Target, a porin family protein from an unclassified Sulfuricurvum: MILDYCMEQLMKKLALLGLLNVAMMASESGWYVGGDVGRTKEKDETSTGNHYSNTSTAYSAKIGYYFDNNVRGYAFYQHINRGDFAKPTNAYGGGCDYLFGDNAFKPFLGAIVGYSVYKNGNYKQDGLAYGGQVGINYGLNEHFSVDAGYRYLFSDATYKSGNYKEEITSFQSFFAGVNYKF

Starting minibinder, 64 residues: MTKEEYKKYLRDNIPPPAGKANTLGMLLVDVKFGGKSKEEQKKFKEELKKQFPQLAEFIEKALQ

Folding the sequences together gives this model.
């Protein structure tokens, strides 16, 4: 429900990017850009019954829209490091956050869907990632705000070779970020 | 090959999952640069091939 509402609102705003919508928007709505950095733990499984985990740094960049002070939607790109002995994974997708309250300090709850891709020569591990996030958004002024939070994503990212499979089953992150609303 | 060059080689060649790659990478560096005799290196090489059987050929090449 929240994701469907967010996607519908984003499409309406994109379709009505004309002068009337932009000119009539309240100061509480508007486009924004943002980014975050965090520590991300991945959990992995193989078809041979082995389980692995790894914690490393990930960066995100976002472009999105505040529909009002309480609802924002965004598209994102994320670069996920995978340790000293592995190449990074890239992910992209979208999300929608509900921000509670009417003060500078706003707890938020969000839904996320995306797609992750790892390639190294003929090795390809890719799939859906989906889940949610919780955190705090703190408005510094009418343009800048900061986020701190926790993100949990289920993952279907899979590499297959014959009967052998390697799957990333989840990503868990603690993150901090900055947003700029135009 | 220096230790740092070896780490880069391993990063570029060990496939995911990242936990497997990082575990194997640290063990391979220890075998090659950890002051072990040739006999000890051969013993640990065979143990690593048993632990990571789908990477046995890679492990053999990495510890030549």
């Amino acid at each position: 429900m929240i994701l469907d509402y967010c996607m519908e609102q984003l499409m309406k705003k994109l379709a009505l990017l004309g002068l009337l919508n932009v000119a009539m928007m309240a100061s509480e709505s508007g486009w924004y850009v943002g980014g975050d950095v965090g520590r991300t733990k991945e959990k992995d499984e193989t078809s041979t019954g082995n389980h692995y985990s790894n914690t490393s740094t990930a960066y995100s960049a976002k472009i999105g829209y505040y529909f009002d002070n309480n609802v924002r939607g965004y598209a994102f790109y994320q670069h996920i490091n995978r340790g000293d002995f592995a190449k990074p994974t890239n992910a992209y997708g979208g999300g929608c956050d509900y921000l509670f309250g009417d003060n500078a300090f706003k707890p938020f709850l969000g839904a996320i869907v995306g797609y992750s891709v790892y390639k190294n020569g003929n090795y390809k591990q890719d799939g859906l990632a989906y889940g949610g996030q919780v955190g705090i958004n703190y408005g510094l002024n009418e343009h800048f705000s900061v986020d701190a939070g926790y993100r949990y994503l289920f993952s279907d990212a899979t590499y297959k070779s014959g009967n052998y499979k390697e799957e990333i089953t989840s990503f868990q992150s603690f993150f901090a970020g900055v947003n700029y609303k135009f | 090959m220096t230790k740092e060059e070896y780490k880069k080689y391993l990063r570029d060649n060990i496939p995911p999952p990242a936990g497997k790659a990082n575990t194997l990478g640290m063990l391979l560096v220890d075998v090659k640069f950890g002051g072990k005799s040739k006999e000890e290196q051969k013993k640990f090489k065979e143990e690593l091939k048993k632990q990571f059987p789908q990477l046995a050929e890679f492990i053999e090449k990495a510890l030549q």

The target site combines a loop, running from Arg82 to Ala86 and including Asp84 and Phe85, with strands carrying Asn54, Glu166 and tyrosines 52, 118, 123, 159 and 164. Every structure and outcome here is a computed prediction, with no experimental measurement behind it. Each candidate makes changes to the binder and is compared with the parent sequence, the best design up to that point.

## Position 16

What does Pro16Glu do in the loop after the binder's first helix? The calculation disfavors it. Proline rests against target Tyr118 and Tyr123, whereas the glutamate version cannot be placed reliably. Trading a rigid ring for a flexible, charged side chain may unsettle the loop.

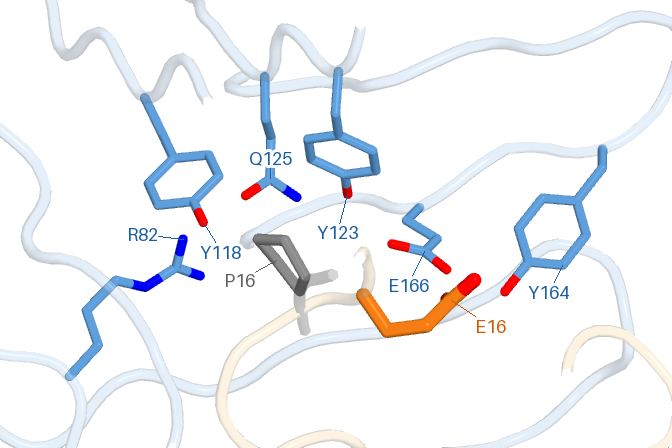
Pro16Glu overlaid on the parent's pose near Tyr118 and Tyr123, with the old side chain gray, the new one orange and target residues blue. Dashes in these pictures mark polar contacts in a single prediction; the text goes by what most predictions agree on, which may be fewer bonds.

## Position 26

How does Met26Glu fare in the second helix? This change is favored and enters the parent sequence. Methionine only grazes target Phe85, while glutamate lies against it, plausibly using the nonpolar stem of its side chain.

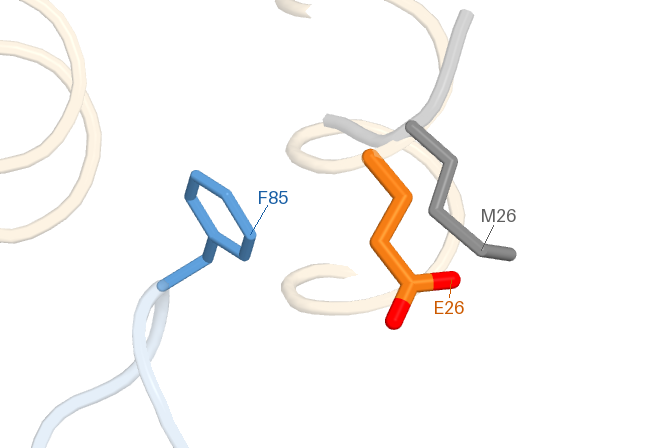
Met26Glu beside target Phe85.

## Positions 19 and 20

What about Gly19Gln + Lys20Ser, early in the second helix? The pair is strongly disfavored, and no dependable binding arrangement emerges. In the parent, Gly19 skims the target's strands, and Lys20 touches target Tyr52 and forms a salt bridge with Glu166. Either substitution could be responsible.

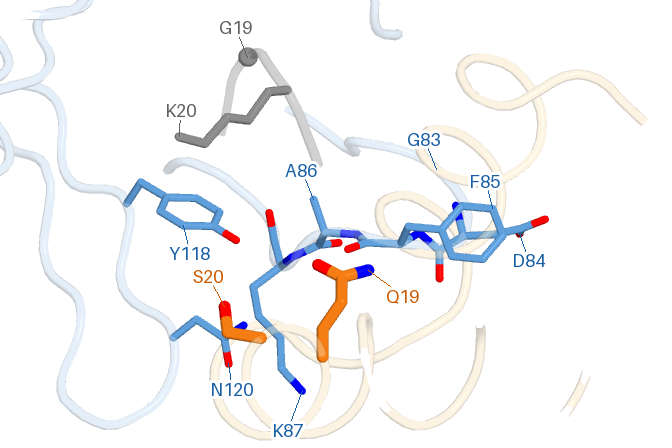
Gly19Gln + Lys20Ser overlaid on the parent's pose, with target Asp84, Phe85, Tyr118 and Asn120.

## Positions 7, 17 and 20

Where does Lys7Arg + Pro17Tyr + Lys20Ser lead? The calculation favors it, and all three changes carry forward. In the first helix, Arg7 keeps lysine's contact with target Phe85 and adds a salt bridge to Asp84. Pro17 touched target Asp44 and Glu166; Tyr17 instead nestles against Tyr123, Tyr159 and Tyr164, with a backbone hydrogen bond to Tyr118.

Ser20 replaces the salt bridge to target Glu166 with side-chain and backbone hydrogen bonds. No single change can claim the gain, but serine's presence here casts suspicion on Gln19 in the previous candidate.

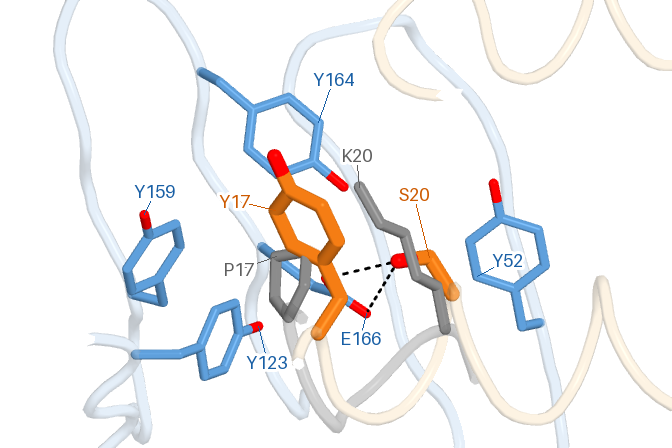
Pro17Tyr and Lys20Ser, with the old binder overlaid on the new pose, near target Tyr52, Tyr123, Tyr159, Tyr164 and Glu166.

## Positions 14 and 22

How is Ile14Arg + Asn22His received? It is heavily disfavored, leaving the binder's placement uncertain. Loop residue Ile14 merely brushes target Phe85, but Asn22, in the second helix, hydrogen-bonds to target Asn54 and the backbone of Asp84 and Phe85. A histidine ring may not reproduce that geometry, although the arginine could also contribute.

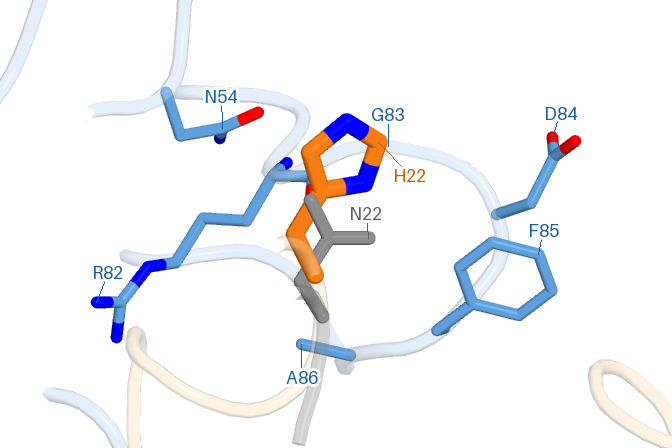
Asn22His beside target Asn54, Asp84 and Phe85.

## Position 17

What happens with Tyr17Asn alone? The calculation disfavors it by a wide margin. Asparagine just reaches target Tyr123, giving up the broad contact with the tyrosine cluster and the bond to Tyr118. Binder Gly19 and Ser20 also lose their backbone bonds to target Glu166, suggesting that the large ring helps seat its neighbors.

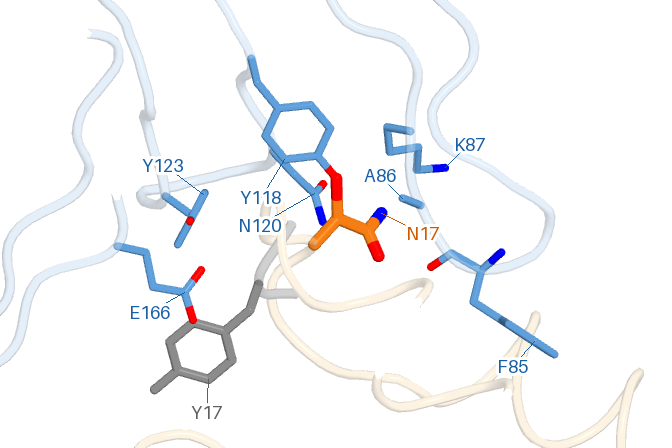
Tyr17Asn near target Tyr118, Tyr123 and Glu166.

## Position 16 again

Does Pro16Ile suit the loop? It is strongly disfavored. Proline now sits against target Asn120, while isoleucine makes only a glancing contact with Tyr123. The bond from binder Tyr17 to target Tyr118 disappears, as does binder Arg11's salt bridge to Asp84. With both charged and nonpolar replacements doing worse, proline's backbone constraint is probably what matters.

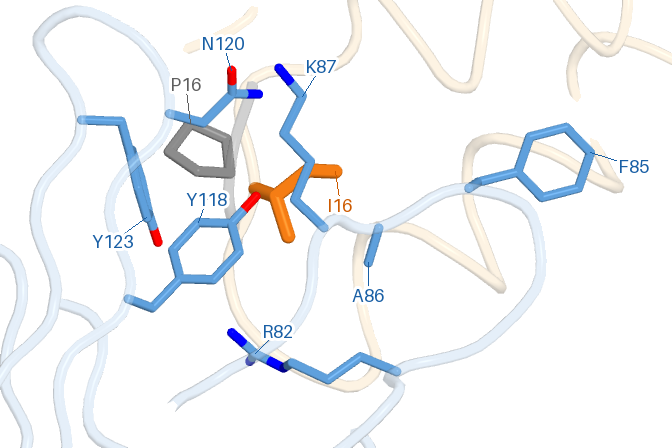
Pro16Ile, with the old binder overlaid on the new pose, near target Tyr118, Asn120 and Tyr123.

## Positions 7, 22 and 51

What comes of Arg7Gly + Asn22Asp + Gln51His? This candidate is sharply disfavored and has no credible modelled fit. Glycine removes the side chain that pairs with target Asp84, and aspartate cannot donate hydrogen bonds to the target loop as asparagine can. Gln51, in the third helix, had a backbone bond to target Asn50. Their separate effects remain unresolved.

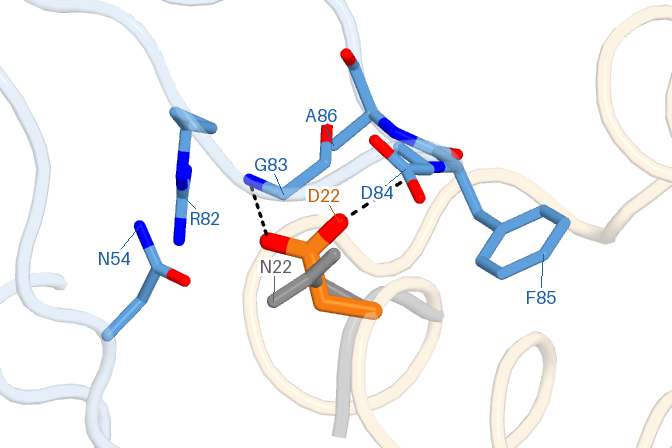
Asn22Asp beside target Asn54, Arg82, Asp84 and Phe85.

## Positions 17, 26 and 54

Is Tyr17Phe + Glu26Phe + Gln54Tyr an improvement? The calculation strongly disfavors it and cannot position the binder with confidence. Position 17 loses its hydroxyl, a bulky ring replaces the glutamate beside target Phe85, and the binder's loop residue Gln54, which hydrogen-bonds to target Tyr164, is replaced. An aromatic site evidently does not guarantee a welcome for more rings, though no one change can be blamed.

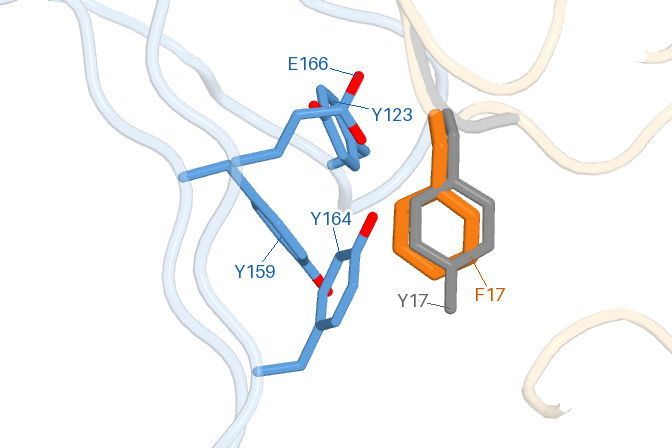
Tyr17Phe among target Tyr123, Tyr159, Tyr164 and Glu166.

## Position 20

What is the effect of Ser20Ile? It is disfavored, and by a lot. Isoleucine still touches target Tyr52, but both hydrogen bonds to Glu166 go, along with more distant bonds to Tyr118, Asn50 and Tyr164. A branched hydrocarbon seems a poor partner for a carboxylate that serine can bond to at close range.

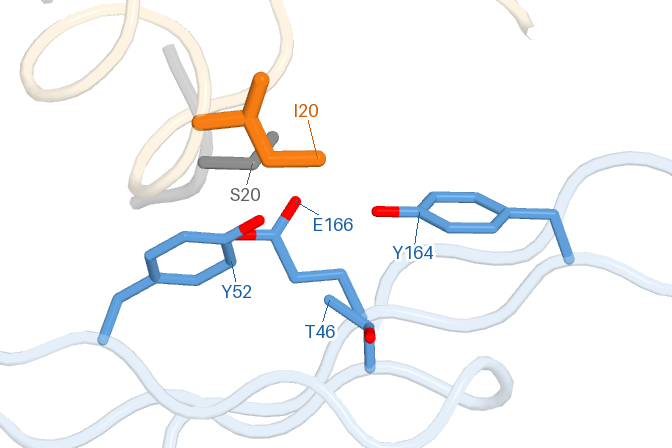
Ser20Ile near target Tyr52 and Glu166.

## Positions 18 and 23

How does Ala18Gly + Thr23Ile compare? The pair is favored by the calculation and becomes the parent sequence. In the loop, alanine's contacts with target Tyr118 and Tyr123 fade to light touches, and binder Arg11 loses its salt bridge to Asp84. In the second helix, isoleucine lies against target Tyr52 as threonine did. A more nonpolar surface or a freer loop might help, but the contacts offer no clear explanation.

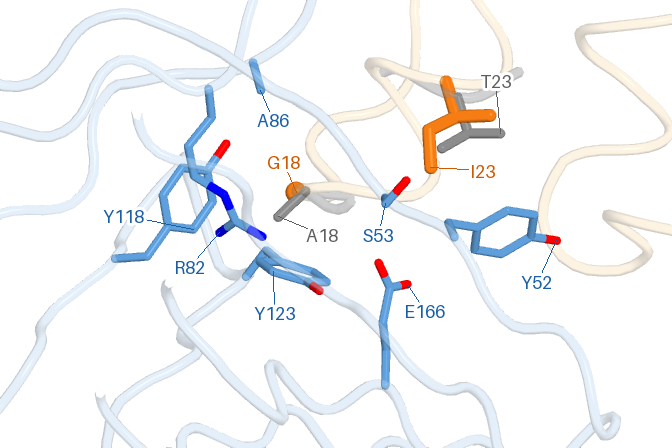
Ala18Gly + Thr23Ile with target Tyr52, Tyr118 and Tyr123.

## Positions 17 and 20

What does Tyr17Ser + Ser20Ile bring? The result is heavily disfavored. Ser17 keeps the backbone bond to target Tyr118 but loses the packing against Tyr123, Tyr159 and Tyr164. Ile20 touches target Tyr52 and Glu166 without serine's hydrogen bonds. Both losses echo the earlier single changes at these positions.

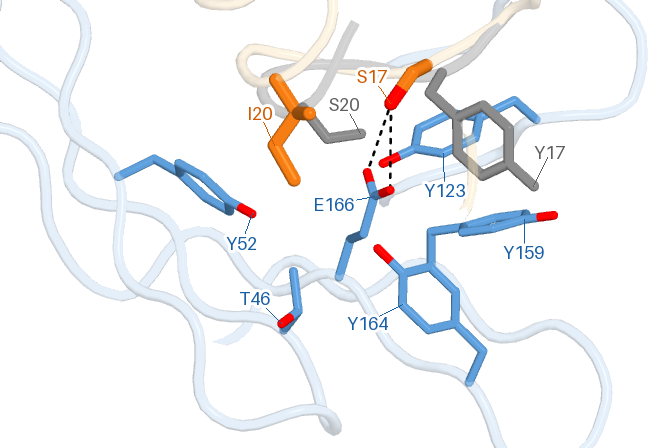
Tyr17Ser + Ser20Ile near target Tyr52, Tyr123, Tyr159, Tyr164 and Glu166.

## Position 1

Does Met1Pro, at the binder's N-terminus, matter? The calculation strongly disfavors it. Neither residue makes lasting contact with the target. Elsewhere, binder Tyr17 trades packing on target Tyr159 for a hydrogen bond to Tyr164, and bonds to target Arg82 and Asn50 vanish. Why this change causes such shifts is unclear.

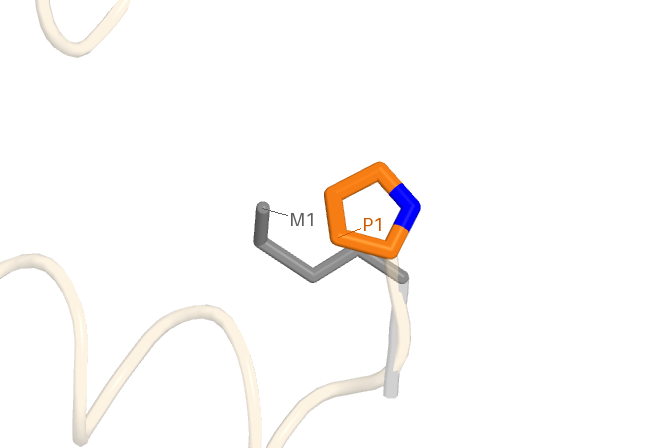
Met1Pro, with no target residue close enough to show.

## Positions 19, 62 and 63

What follows from Gly19Gln + Ala62Leu + Leu63Gln? The combination is sharply disfavored, with no trustworthy placement on the target. Positions 62 and 63, in the fourth helix, have no consistent target contacts in the parent, whereas Gly19 bonds through its backbone to target Glu166. Crowding at position 19 is plausible, though so is an effect on the fold.

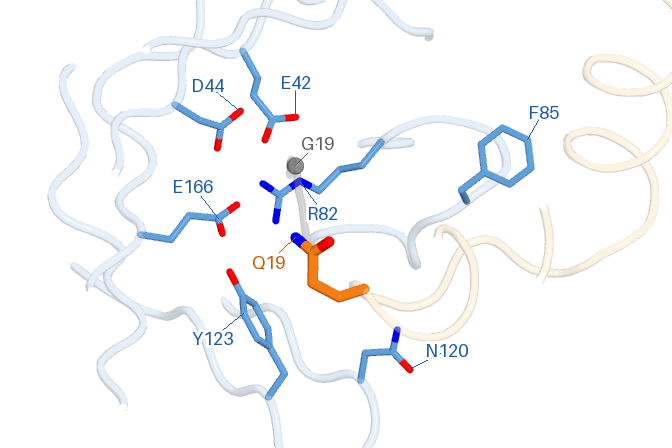
Gly19Gln overlaid on the parent's pose near target Glu42, Asp44, Arg82 and Glu166.

## Positions 19 and 50

And Gly19Gln + Lys50Glu? It is strongly disfavored by the calculation. Gln19 touches target Glu42, Arg82, Tyr118 and Ile168 and hydrogen-bonds to Thr89, but glycine's bond to Glu166 is gone. Glu50, in the third helix, grazes target Asn50, where lysine had no lasting contact. Every candidate containing Gln19 does far worse, suggesting little room here, although the change is never tested alone.

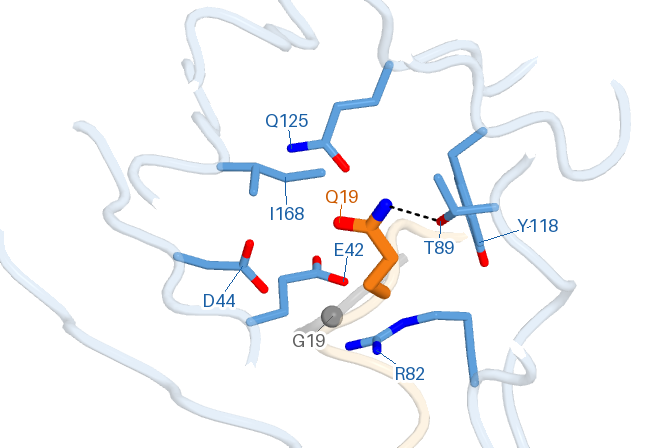
Gly19Gln among target Glu42, Arg82, Thr89, Tyr118 and Ile168.

## Positions 10 and 52

How does Leu10His + Phe52Asn turn out? The calculation disfavors it heavily and finds no reliable pose. In the parent, Leu10 in the first helix leans on target Phe85, and the binder's loop residue Phe52 meets target Tyr52. Making both more polar probably sacrifices useful hydrophobic packing.

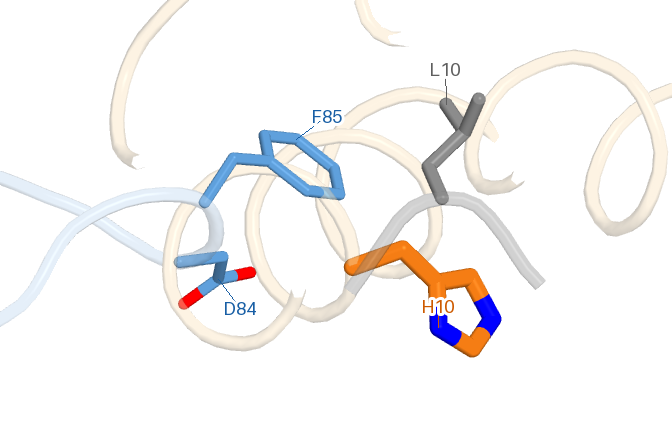
Leu10His overlaid on the parent's pose beside target Asp84 and Phe85.

## What this target wants

The best design carries Lys7Arg + Pro17Tyr + Ala18Gly + Lys20Ser + Thr23Ile + Met26Glu. The calculation favors it greatly over the start and models its interface confidently.

Final sequence: MTKEEYRKYLRDNIPPYGGSANILGELLVDVKFGGKSKEEQKKFKEELKKQFPQLAEFIEKALQ

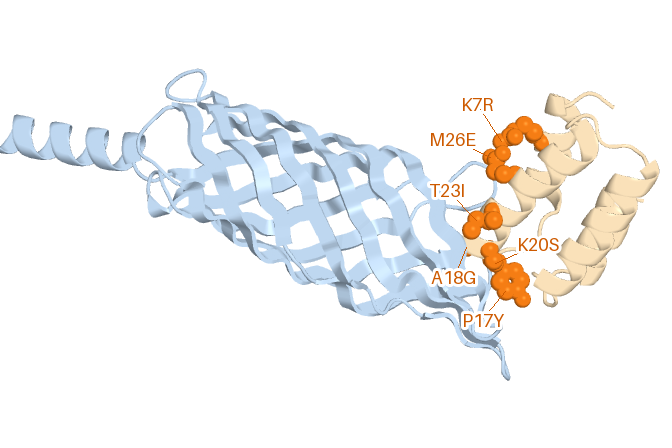
The final complex, with the target pale blue, the binder pale orange and side chains that differ from the start as orange spheres.

The predictions most clearly favor a binder with proline at 16 to shape the loop, tyrosine at 17 against the target's tyrosine cluster, and a hydrogen-bond donor such as serine at 20 facing target Glu166. Glutamate is preferred to methionine at 26, against target Phe85, despite the nearby negative charge of Asp84.

With less certainty, since they were changed only in combination, the predictions favor glycine at 18 and 19, Asn22 bonding to the target loop's backbone, and Arg7 pairing with target Asp84. The same caveat applies to the binder's nonpolar contacts: Leu10 on target Phe85, and Ile23 and Phe52 on target Tyr52.

They weigh against replacing Pro16, small polar residues at 17, glutamine at 19, isoleucine at 20 and proline at the N-terminus. Across these predictions, extra contacts count for less than preserving the fit of binder residues 16 to 22.